Client: How does a small binder grip a surface where a few greasy side chains lie among many charged ones? The target is an AP2 domain-containing protein from Balneolales, possibly just one domain of it, and the binder is a 90-residue minibinder.

Target sequence: MKNISRIDQPQKNTFGWFVRLRRDGRQISKFFSDGKFGGKDEALKAAVSFRDENIAEWENFAKNHDRPMHVGTRSNIGENGISYTRKKKMRNGKEYIEHVFSVCYSPEKGVNKNKTFYIPKSRNKTEFKRNYKLKLQEAIDFRDEMMHKIYGLRYVNYKLRKKRAEEKKSPPHCRSVAADVAQGRG

Starting binder: SSGLSPREIGLISELLAEYLMHLVKRRYDARGRRRIFASDEAAQRYVRRFLRQNRDELRELFGLDDREFEGMVRDIARAMRRAYERMQRQ

A model of the two together, with the target as the first chain:
Amino acid sequence: MKNISRIDQPQKNTFGWFVRLRRDGRQISKFFSDGKFGGKDEALKAAVSFRDENIAEWENFAKNHDRPMHVGTRSNIGENGISYTRKKKMRNGKEYIEHVFSVCYSPEKGVNKNKTFYIPKSRNKTEFKRNYKLKLQEAIDFRDEMMHKIYGLRYVNYKLRKKRAEEKKSPPHCRSVAADVAQGRG
Amino acid sequence: SSGLSPREIGLISELLAEYLMHLVKRRYDARGRRRIFASDEAAQRYVRRFLRQNRDELRELFGLDDREFEGMVRDIARAMRRAYERMQRQ
């Protein structure tokens, strides 16, 4: 029976069902005693209910964990999955420019979604720069929230690898054998 | 490898703290609470328990030895306090 084991230990007077779920560095377990739940079958019903309540989220994680991670293309603003666009709009016969960030993400294989973040109207360049930065951070926070939800620790590891790669870009391609020998650190 | 520098452990800790805050936030938001954390001490206890219960998987994933893992646990507490303070200002 998936994630449920029978426990029969007569010497300890212990009879029941043990539920164990292990995913993403987490473990959830619970014991369902025959005596406490009114018999072997009733304890099993409780164990199955507990498993089913908790496994739906964990099966979604496993499903997304097994597919290739999609981080989106690097955009004109240097943020994967986030693009900045200017849209000409008409209102009451007058033309104006709408400034937006669009966050694209894939919650499941074959499903694509986006969310739009509108930069508020600004009176001058200084106010626009402030509004731009604030709205960009909102878009970044949303993207990271979705990526953590979808990919879990895989996204954490991806961000680590990306930051390590960025630290290595200080010089162009290194060809020196002497530089390789002189660097005794990993 | 020859081991990780304190800076690299700090980086891993900061990135992992962001993920852990996401997990804590989902738990409290589902319960309709105003604050993202019930208290700083409660969030810290939850995080330390999570890290210790999943020690082997986390060490394997990030290439940490025992000493580096314990350093990470300490650094995460620091990083989460900073992240908590940023969220309170919003």
């Amino acid at each position: 029976m998936k994630n449920i084991s029978r426990i029969d230990q007569p010497q300890k007077n212990t009879f029941g069902w043990f539920v164990r779920l292990r995913r993403d560095g987490r473990q959830i377990s619970k014991f369902f005693s025959d005596g406490k739940f009114g018999g072997k079958d009733e304890a099993l019903k409780a164990a199955v209910s507990f498993r089913d309540e908790n496994i739906a989220e964990w099966e979604n994680f496993a499903k997304n964990h097994d597919r290739p991670m999609h981080v989106g293309t690097r955009s004109n603003i240097g943020e994967n999955g986030i693009s900045y666009t200017r849209k000409k709009k008409m209102r009451n016969g007058k033309e104006y420019i709408e400034h937006v960030f669009s966050v694209c993400y894939s919650p499941e294989k074959g499903v694509n979604k986006n969310k739009t973040f509108y930069i508020p109207k600004s009176r001058n360049k200084t106010e626009f720069k402030r509004n731009y930065k604030l709205k960009l951070q909102e878009a970044i926070d949303f993207r990271d929230e979705m990526m953590h939800k979808i990919y879990g620790l895989r996204y954490v590891n991806y961000k680590l690898r990306k930051k390590r790669a960025e630290e290595k870009k200080s010089p162009p391609h290194c060809r020196s054998v002497a530089a390789d020998v002189a660097q005794g650190r990993g | 490898s020859s081991g990780l520098s304190p800076r690299e452990i700090g980086l891993i800790s900061e990135l992992l703290a962001e993920y852990l805050m996401h997990l804590v936030k989902r738990r409290y938001d589902a319960r309709g609470r105003r604050r993202i954390f019930a208290s700083d001490e409660a969030a810290q206890r939850y995080v330390r328990r999570f890290l210790r219960q999943n020690r082997d998987e986390l060490r394997e994933l990030f290439g940490l030895d025992d000493r580096e893992f314990e350093g990470m646990v300490r650094d995460i507490a620091r990083a989460m306090r900073r992240a908590y303070e940023r969220m309170q200002r919003q």

Consultant: The task is to cover the nonpolar surface without stranding charges. All structures here are models, and every effect on binding is a prediction drawn from them. Initially, binder helices 1 and 3 cover the target's Leu153, Val156 and Leu160, while binder Glu18 forms a salt bridge with target Lys159.

Client: The first step changes the binder's histidine 22 to tyrosine, in helix 1. What happens?

Consultant: It is expected to help, and becomes the running best. Both rings rest against target Glu145, His148 and Lys149. The binder shifts, bringing its Phe50 onto target Leu153 and its Arg26 near the like-charged target Lys149. The larger ring may seat the helix differently, though the contacts leave the cause open.

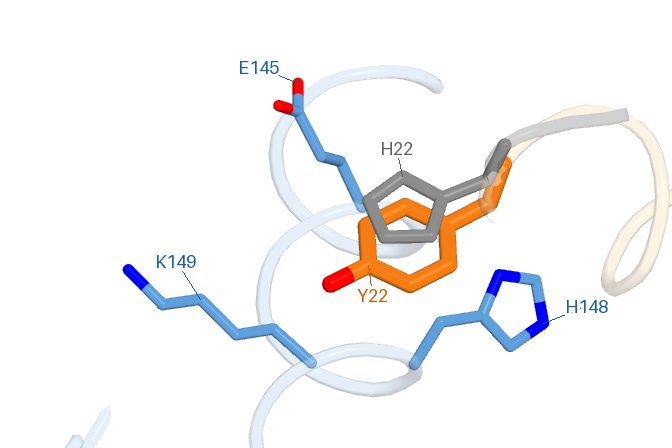
Histidine 22 to tyrosine beside target Glu145, His148 and Lys149, with the old side chain gray, the new one orange and target residues blue. Only one of the repeated predictions is pictured each time, with dashes for its possible hydrogen bonds; some don't hold up in repeat predictions, and the text doesn't count them.

Client: What about arginine 27 to lysine, further along that helix?

Consultant: No real change is predicted. Arginine lies against target Phe50, whereas lysine hydrogen-bonds to target Asn54, apparently an even trade. Arginine stays.

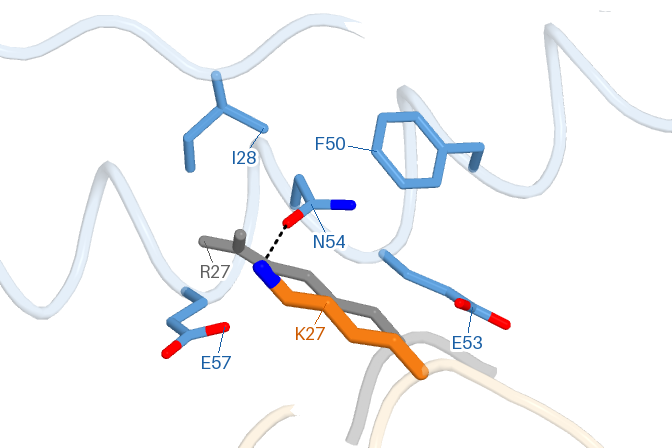
Arginine 27 to lysine, near target Phe50 and Asn54.

Client: Suppose helix 1 takes tyrosine 22 to histidine, leucine 23 to glutamate and arginine 27 to tyrosine together?

Consultant: The combination is expected to help, and all three enter the running best. In a shifted pose, the restored His22 hydrogen-bonds to target Asp141 and His148, where tyrosine only packed. Tyr27 meets target Arg26 instead of target Phe50, and neither residue at 23 makes a steady contact. Binder Arg26 gains a hydrogen bond to the backbone of target Glu145, while binder Leu16 loses its packing against target Val156. The new hydrogen bonds may contribute, but no single replacement can take the credit.

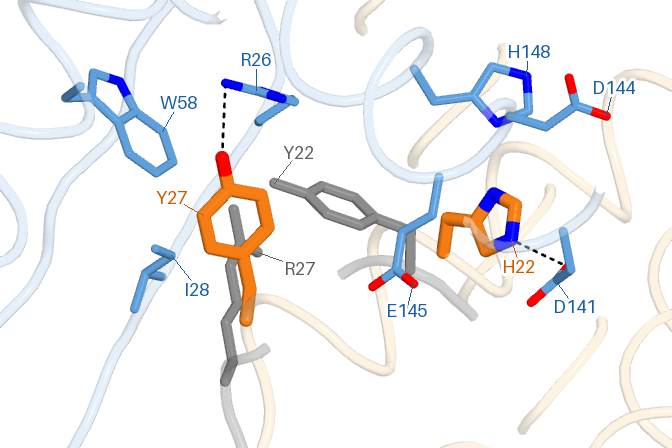
Tyrosine 22 to histidine and arginine 27 to tyrosine, with target Arg26, Asp141, Glu145 and His148.

Client: And glutamine 53 to glutamate, in helix 3?

Consultant: The prediction is level, so glutamine remains. It rests on target Gly25, which glutamate only grazes, suggesting that little depends on that contact.

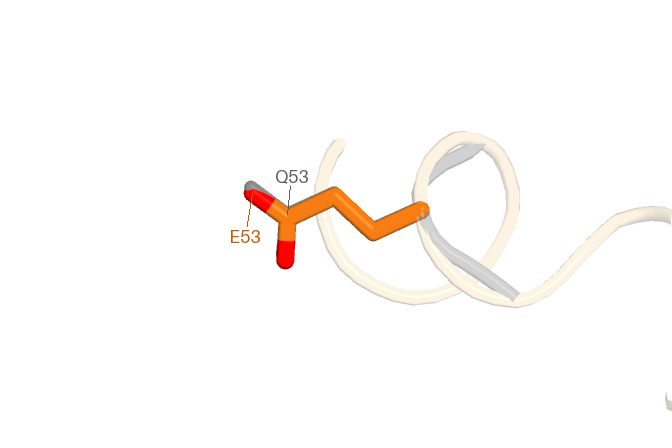
Glutamine 53 to glutamate, with no target residue close enough to draw.

Client: How does aspartate 29 to glutamate fare, in the loop after helix 1?

Consultant: It is expected to make no difference, and is left out. The charge is the same, and neither acid holds on to the target.

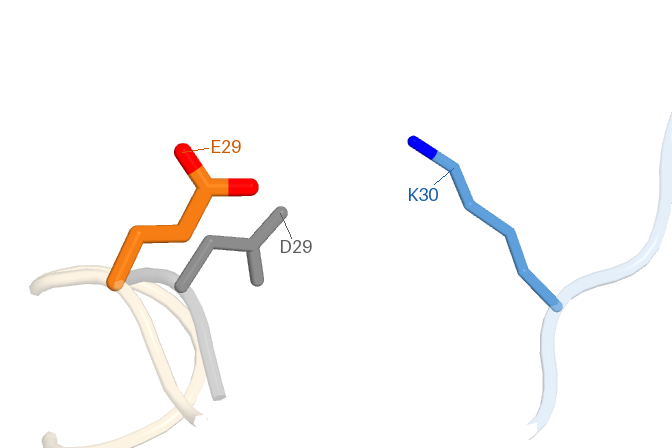
Aspartate 29 to glutamate, with target Lys30.

Client: What does glutamate 57 to leucine do in helix 3?

Consultant: It is expected neither to help nor to hurt. Both side chains lean on target Leu153, so glutamate's carbon stem may already supply what leucine offers. Glutamate is kept.

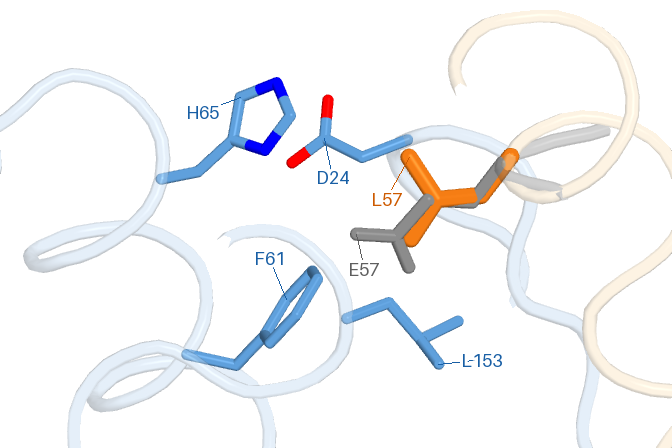
Glutamate 57 to leucine, near target Phe61, His65 and Leu153.

Client: And glutamate 57 to asparagine?

Consultant: Again the prediction hardly moves, and the running best stands. The shorter side chain scarcely reaches target Leu153, while binder Asp29 picks up target Lys30. Close packing at 57 seems dispensable.

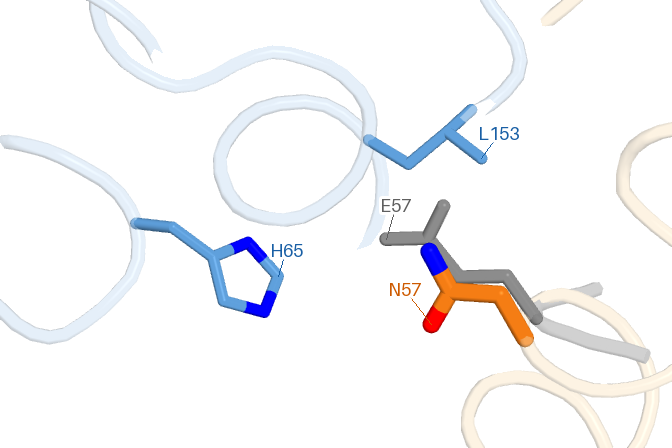
Glutamate 57 to asparagine, with target His65 and Leu153.

Client: What follows from glutamate 23 to lysine, in helix 1?

Consultant: This replacement is expected to help, giving a new running best. Glutamate had no steady partner, but lysine forms salt bridges with target Glu53 and Glu57. The pose shifts, and binder Tyr27 settles against target Asp52 and Glu53, with a backbone hydrogen bond to target Ser49. The likely reason is that a positive charge suits this acidic patch, which would tend to repel glutamate.

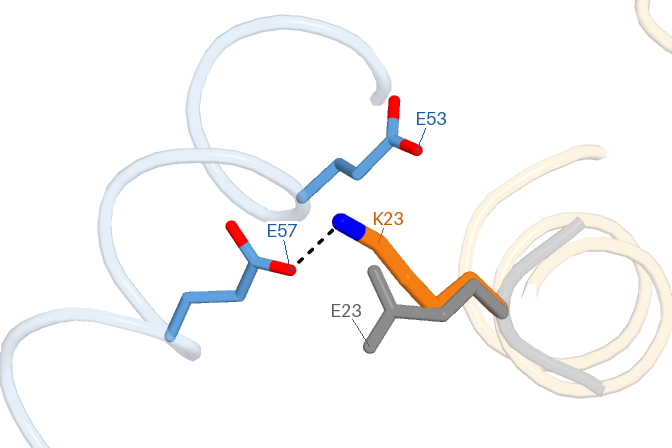
Glutamate 23 to lysine, with target Glu53 and Glu57.

Client: What about arginine 52 to glutamate, in helix 3?

Consultant: Predicted binding is much the same, so arginine stays. Neither residue engages the target, which probably explains why this charge reversal goes unnoticed.

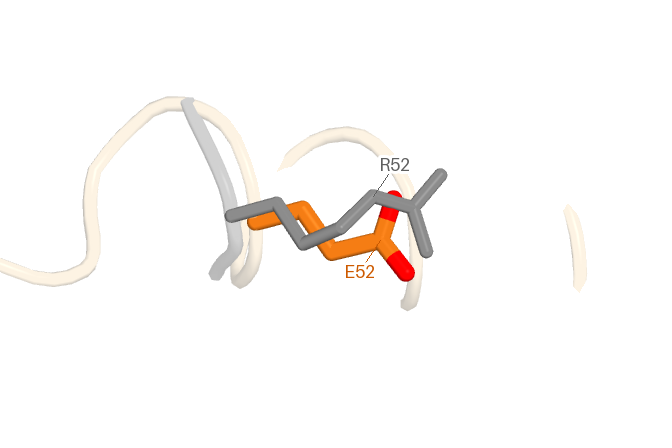
Arginine 52 to glutamate, with no target residue within drawing range.

Client: And leucine 15 to phenylalanine, in helix 1?

Consultant: No gain or loss is expected. The ring keeps leucine's contacts with target Lys159 and Leu160 and adds Lys163, but the extra bulk appears to buy nothing. Leucine is retained.

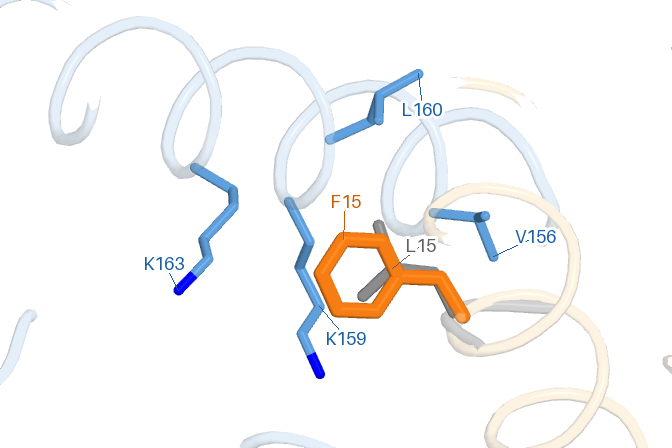
Leucine 15 to phenylalanine, beside target Val156, Lys159, Leu160 and Lys163.

Client: What if arginine 26 to lysine in helix 1, aspartate 29 to histidine in the loop and asparagine 54 to serine in helix 3 come together?

Consultant: The set is expected to hurt, and is dropped. Lys26 lacks arginine's hydrogen bond to the backbone of target Glu145 and its packing on target Lys149, yet remains near that lysine's positive charge. Ser54 only brushes target Leu153, where asparagine packed, and position 29 stays unengaged. Binder His22 also loses its hydrogen bonds, although binder Leu61 gains target Arg154. The lost polar contacts are a plausible cause, but the blame cannot be assigned to one replacement.

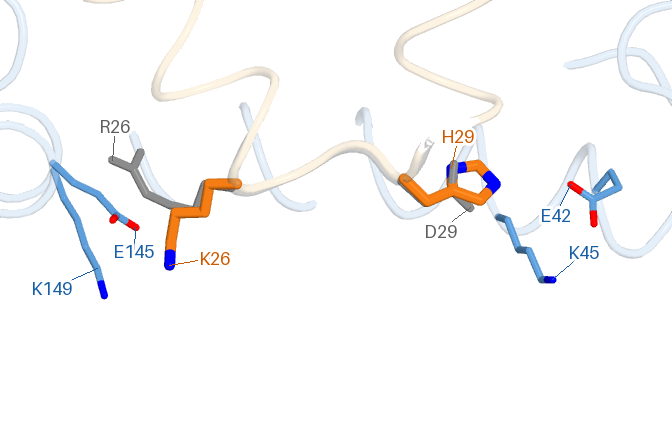
Arginine 26 to lysine and aspartate 29 to histidine, with target Glu42, Lys45, Glu145 and Lys149.

Client: How about phenylalanine 50 to tyrosine, in helix 3?

Consultant: It comes out about even in the predictions, and phenylalanine stays. Tyrosine has only glancing contact with target Glu57 and Leu153, where phenylalanine sat against Leu153. A new backbone hydrogen bond between binder Gln53 and target Arg26 may compensate.

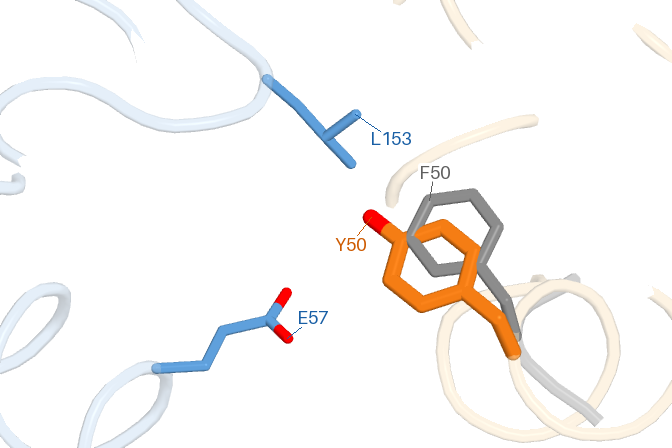
Phenylalanine 50 to tyrosine, near target Glu57 and Leu153.

Client: And arginine 52 to lysine?

Consultant: No effect is expected, and it is not adopted. Like arginine and glutamate here, lysine finds no lasting partner on the target.

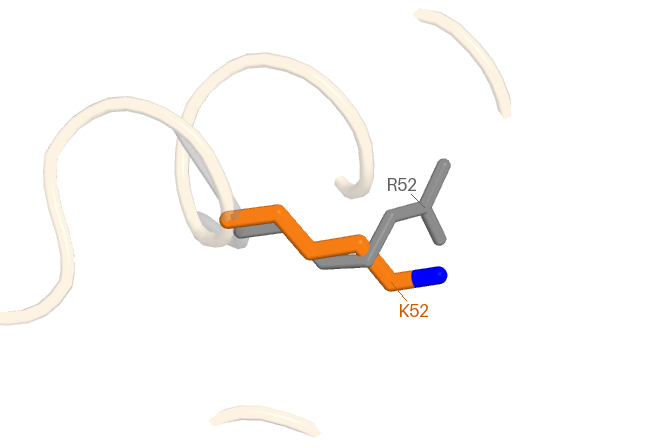
Arginine 52 to lysine, with no target residue near enough to show.

Client: What happens with leucine 16 to aspartate, in helix 1?

Consultant: It is expected to hurt badly, and leucine stays. Leucine touches target Leu153 and Val156 only lightly, yet with aspartate no reliable bound arrangement emerges, so there are no new contacts to read. Aspartate may bury a charge beside nonpolar residues, repel the nearby target Glu53 and Glu57, or unsettle the binder's own fold.

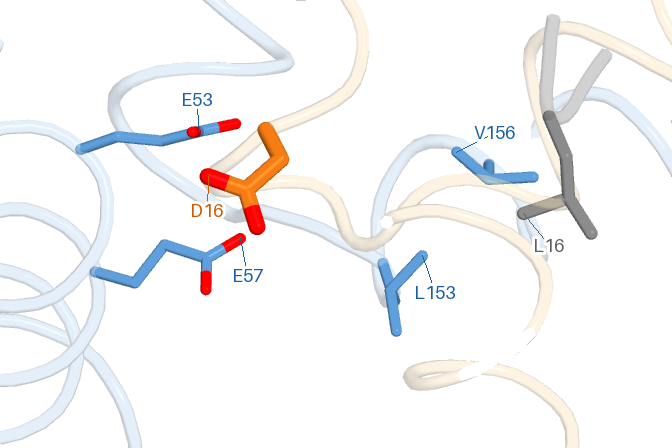
Leucine 16 to aspartate, laid onto the earlier pose, with target Glu53, Glu57, Leu153 and Val156.

Client: And its neighbor, leucine 15 to asparagine?

Consultant: The expected effect is negligible, and the running best holds. Asparagine merely skims target Lys159, Leu160 and their neighbors, and binder Leu11 loses target Lys163. With phenylalanine also tolerated, position 15 seems undemanding.

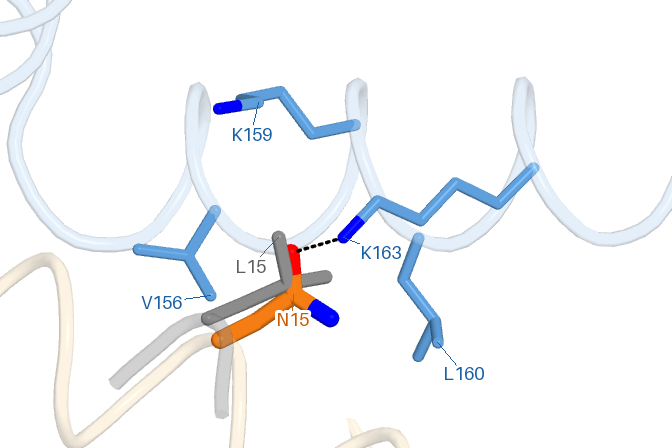
Leucine 15 to asparagine, beside target Val156, Lys159, Leu160 and Lys163.

Client: What does histidine 22 to arginine bring?

Consultant: A predicted draw, so histidine remains. Arginine exchanges histidine's hydrogen bonds for salt bridges with target Asp141 and Glu145 and a hydrogen bond to the Asp141 backbone. Binder Arg26 trades its bond to the backbone of target Glu145 for a salt bridge with that residue. The two polar networks appear comparable.

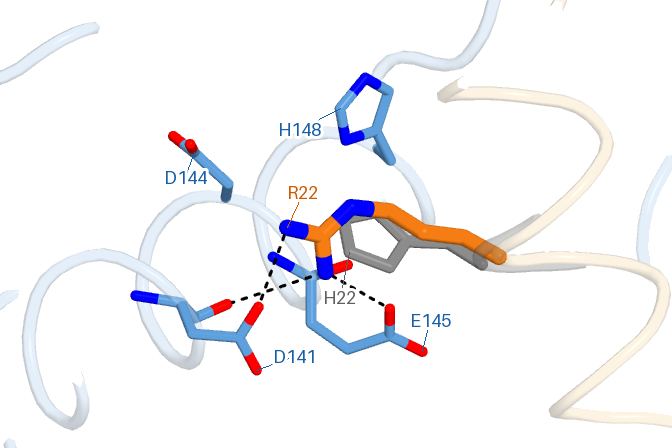
Histidine 22 to arginine, among target Asp141, Asp144, Glu145 and His148.

Client: What about glutamate 57 to glutamine?

Consultant: Binding is expected to stay about the same, and glutamate is kept. Glutamine rests on target Leu153 just as it does, another sign that charge matters little here.

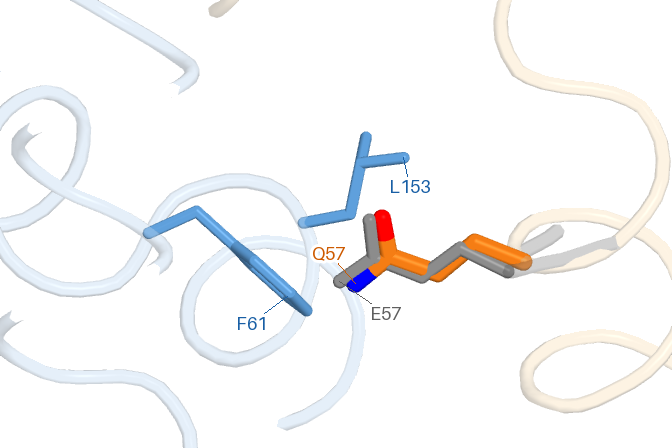
Glutamate 57 to glutamine, with target Phe61 and Leu153.

Client: And leucine 4 to valine, in the loop before helix 1?

Consultant: This step is expected to be neutral, and is not carried forward. Valine gives up leucine's faint contact with target Arg164, which was probably worth little.

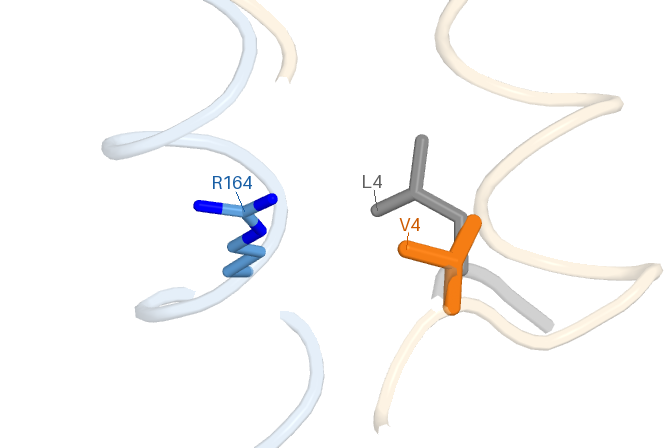
Leucine 4 to valine, with target Arg164.

Client: Which design is best overall?

Consultant: The one reached with lysine at 23. It is predicted to bind far better than the start, with a confidently modeled interface. Its only net replacements are leucine 23 to lysine and arginine 27 to tyrosine.

Final binder: SSGLSPREIGLISELLAEYLMHKVKRYYDARGRRRIFASDEAAQRYVRRFLRQNRDELRELFGLDDREFEGMVRDIARAMRRAYERMQRQ

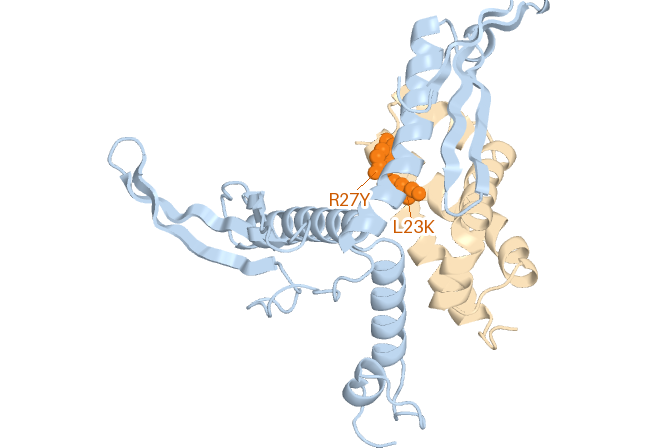
The final complex, with the target pale blue, the binder pale orange and side chains that differ from the start as orange spheres.

Client: So what does this target want from a binder?

Consultant: The predictions favor a nonpolar center bordered by matched polar groups. Binder Leu11, Ile12, Tyr19, Leu58, Leu61 and Phe62 cover the target's Leu153, Val156 and Leu160, although none of those binder positions was varied.

At the border, the clearest preference is for lysine at 23, facing target Glu53 and Glu57, with Tyr27 packed alongside. Position 22 takes histidine or arginine to bond with target Asp141 and its neighbors, though tyrosine was favored in the starting context. Arg26 looks worth keeping, on the evidence of a combined step only. Positions 15, 52 and 57 tolerate varied side chains with no predicted gain.

The predictions argue against glutamate at 23, against the joint changes at 26, 29 and 54, and above all against aspartate at 16, where leucine is favored despite its light contact with the target.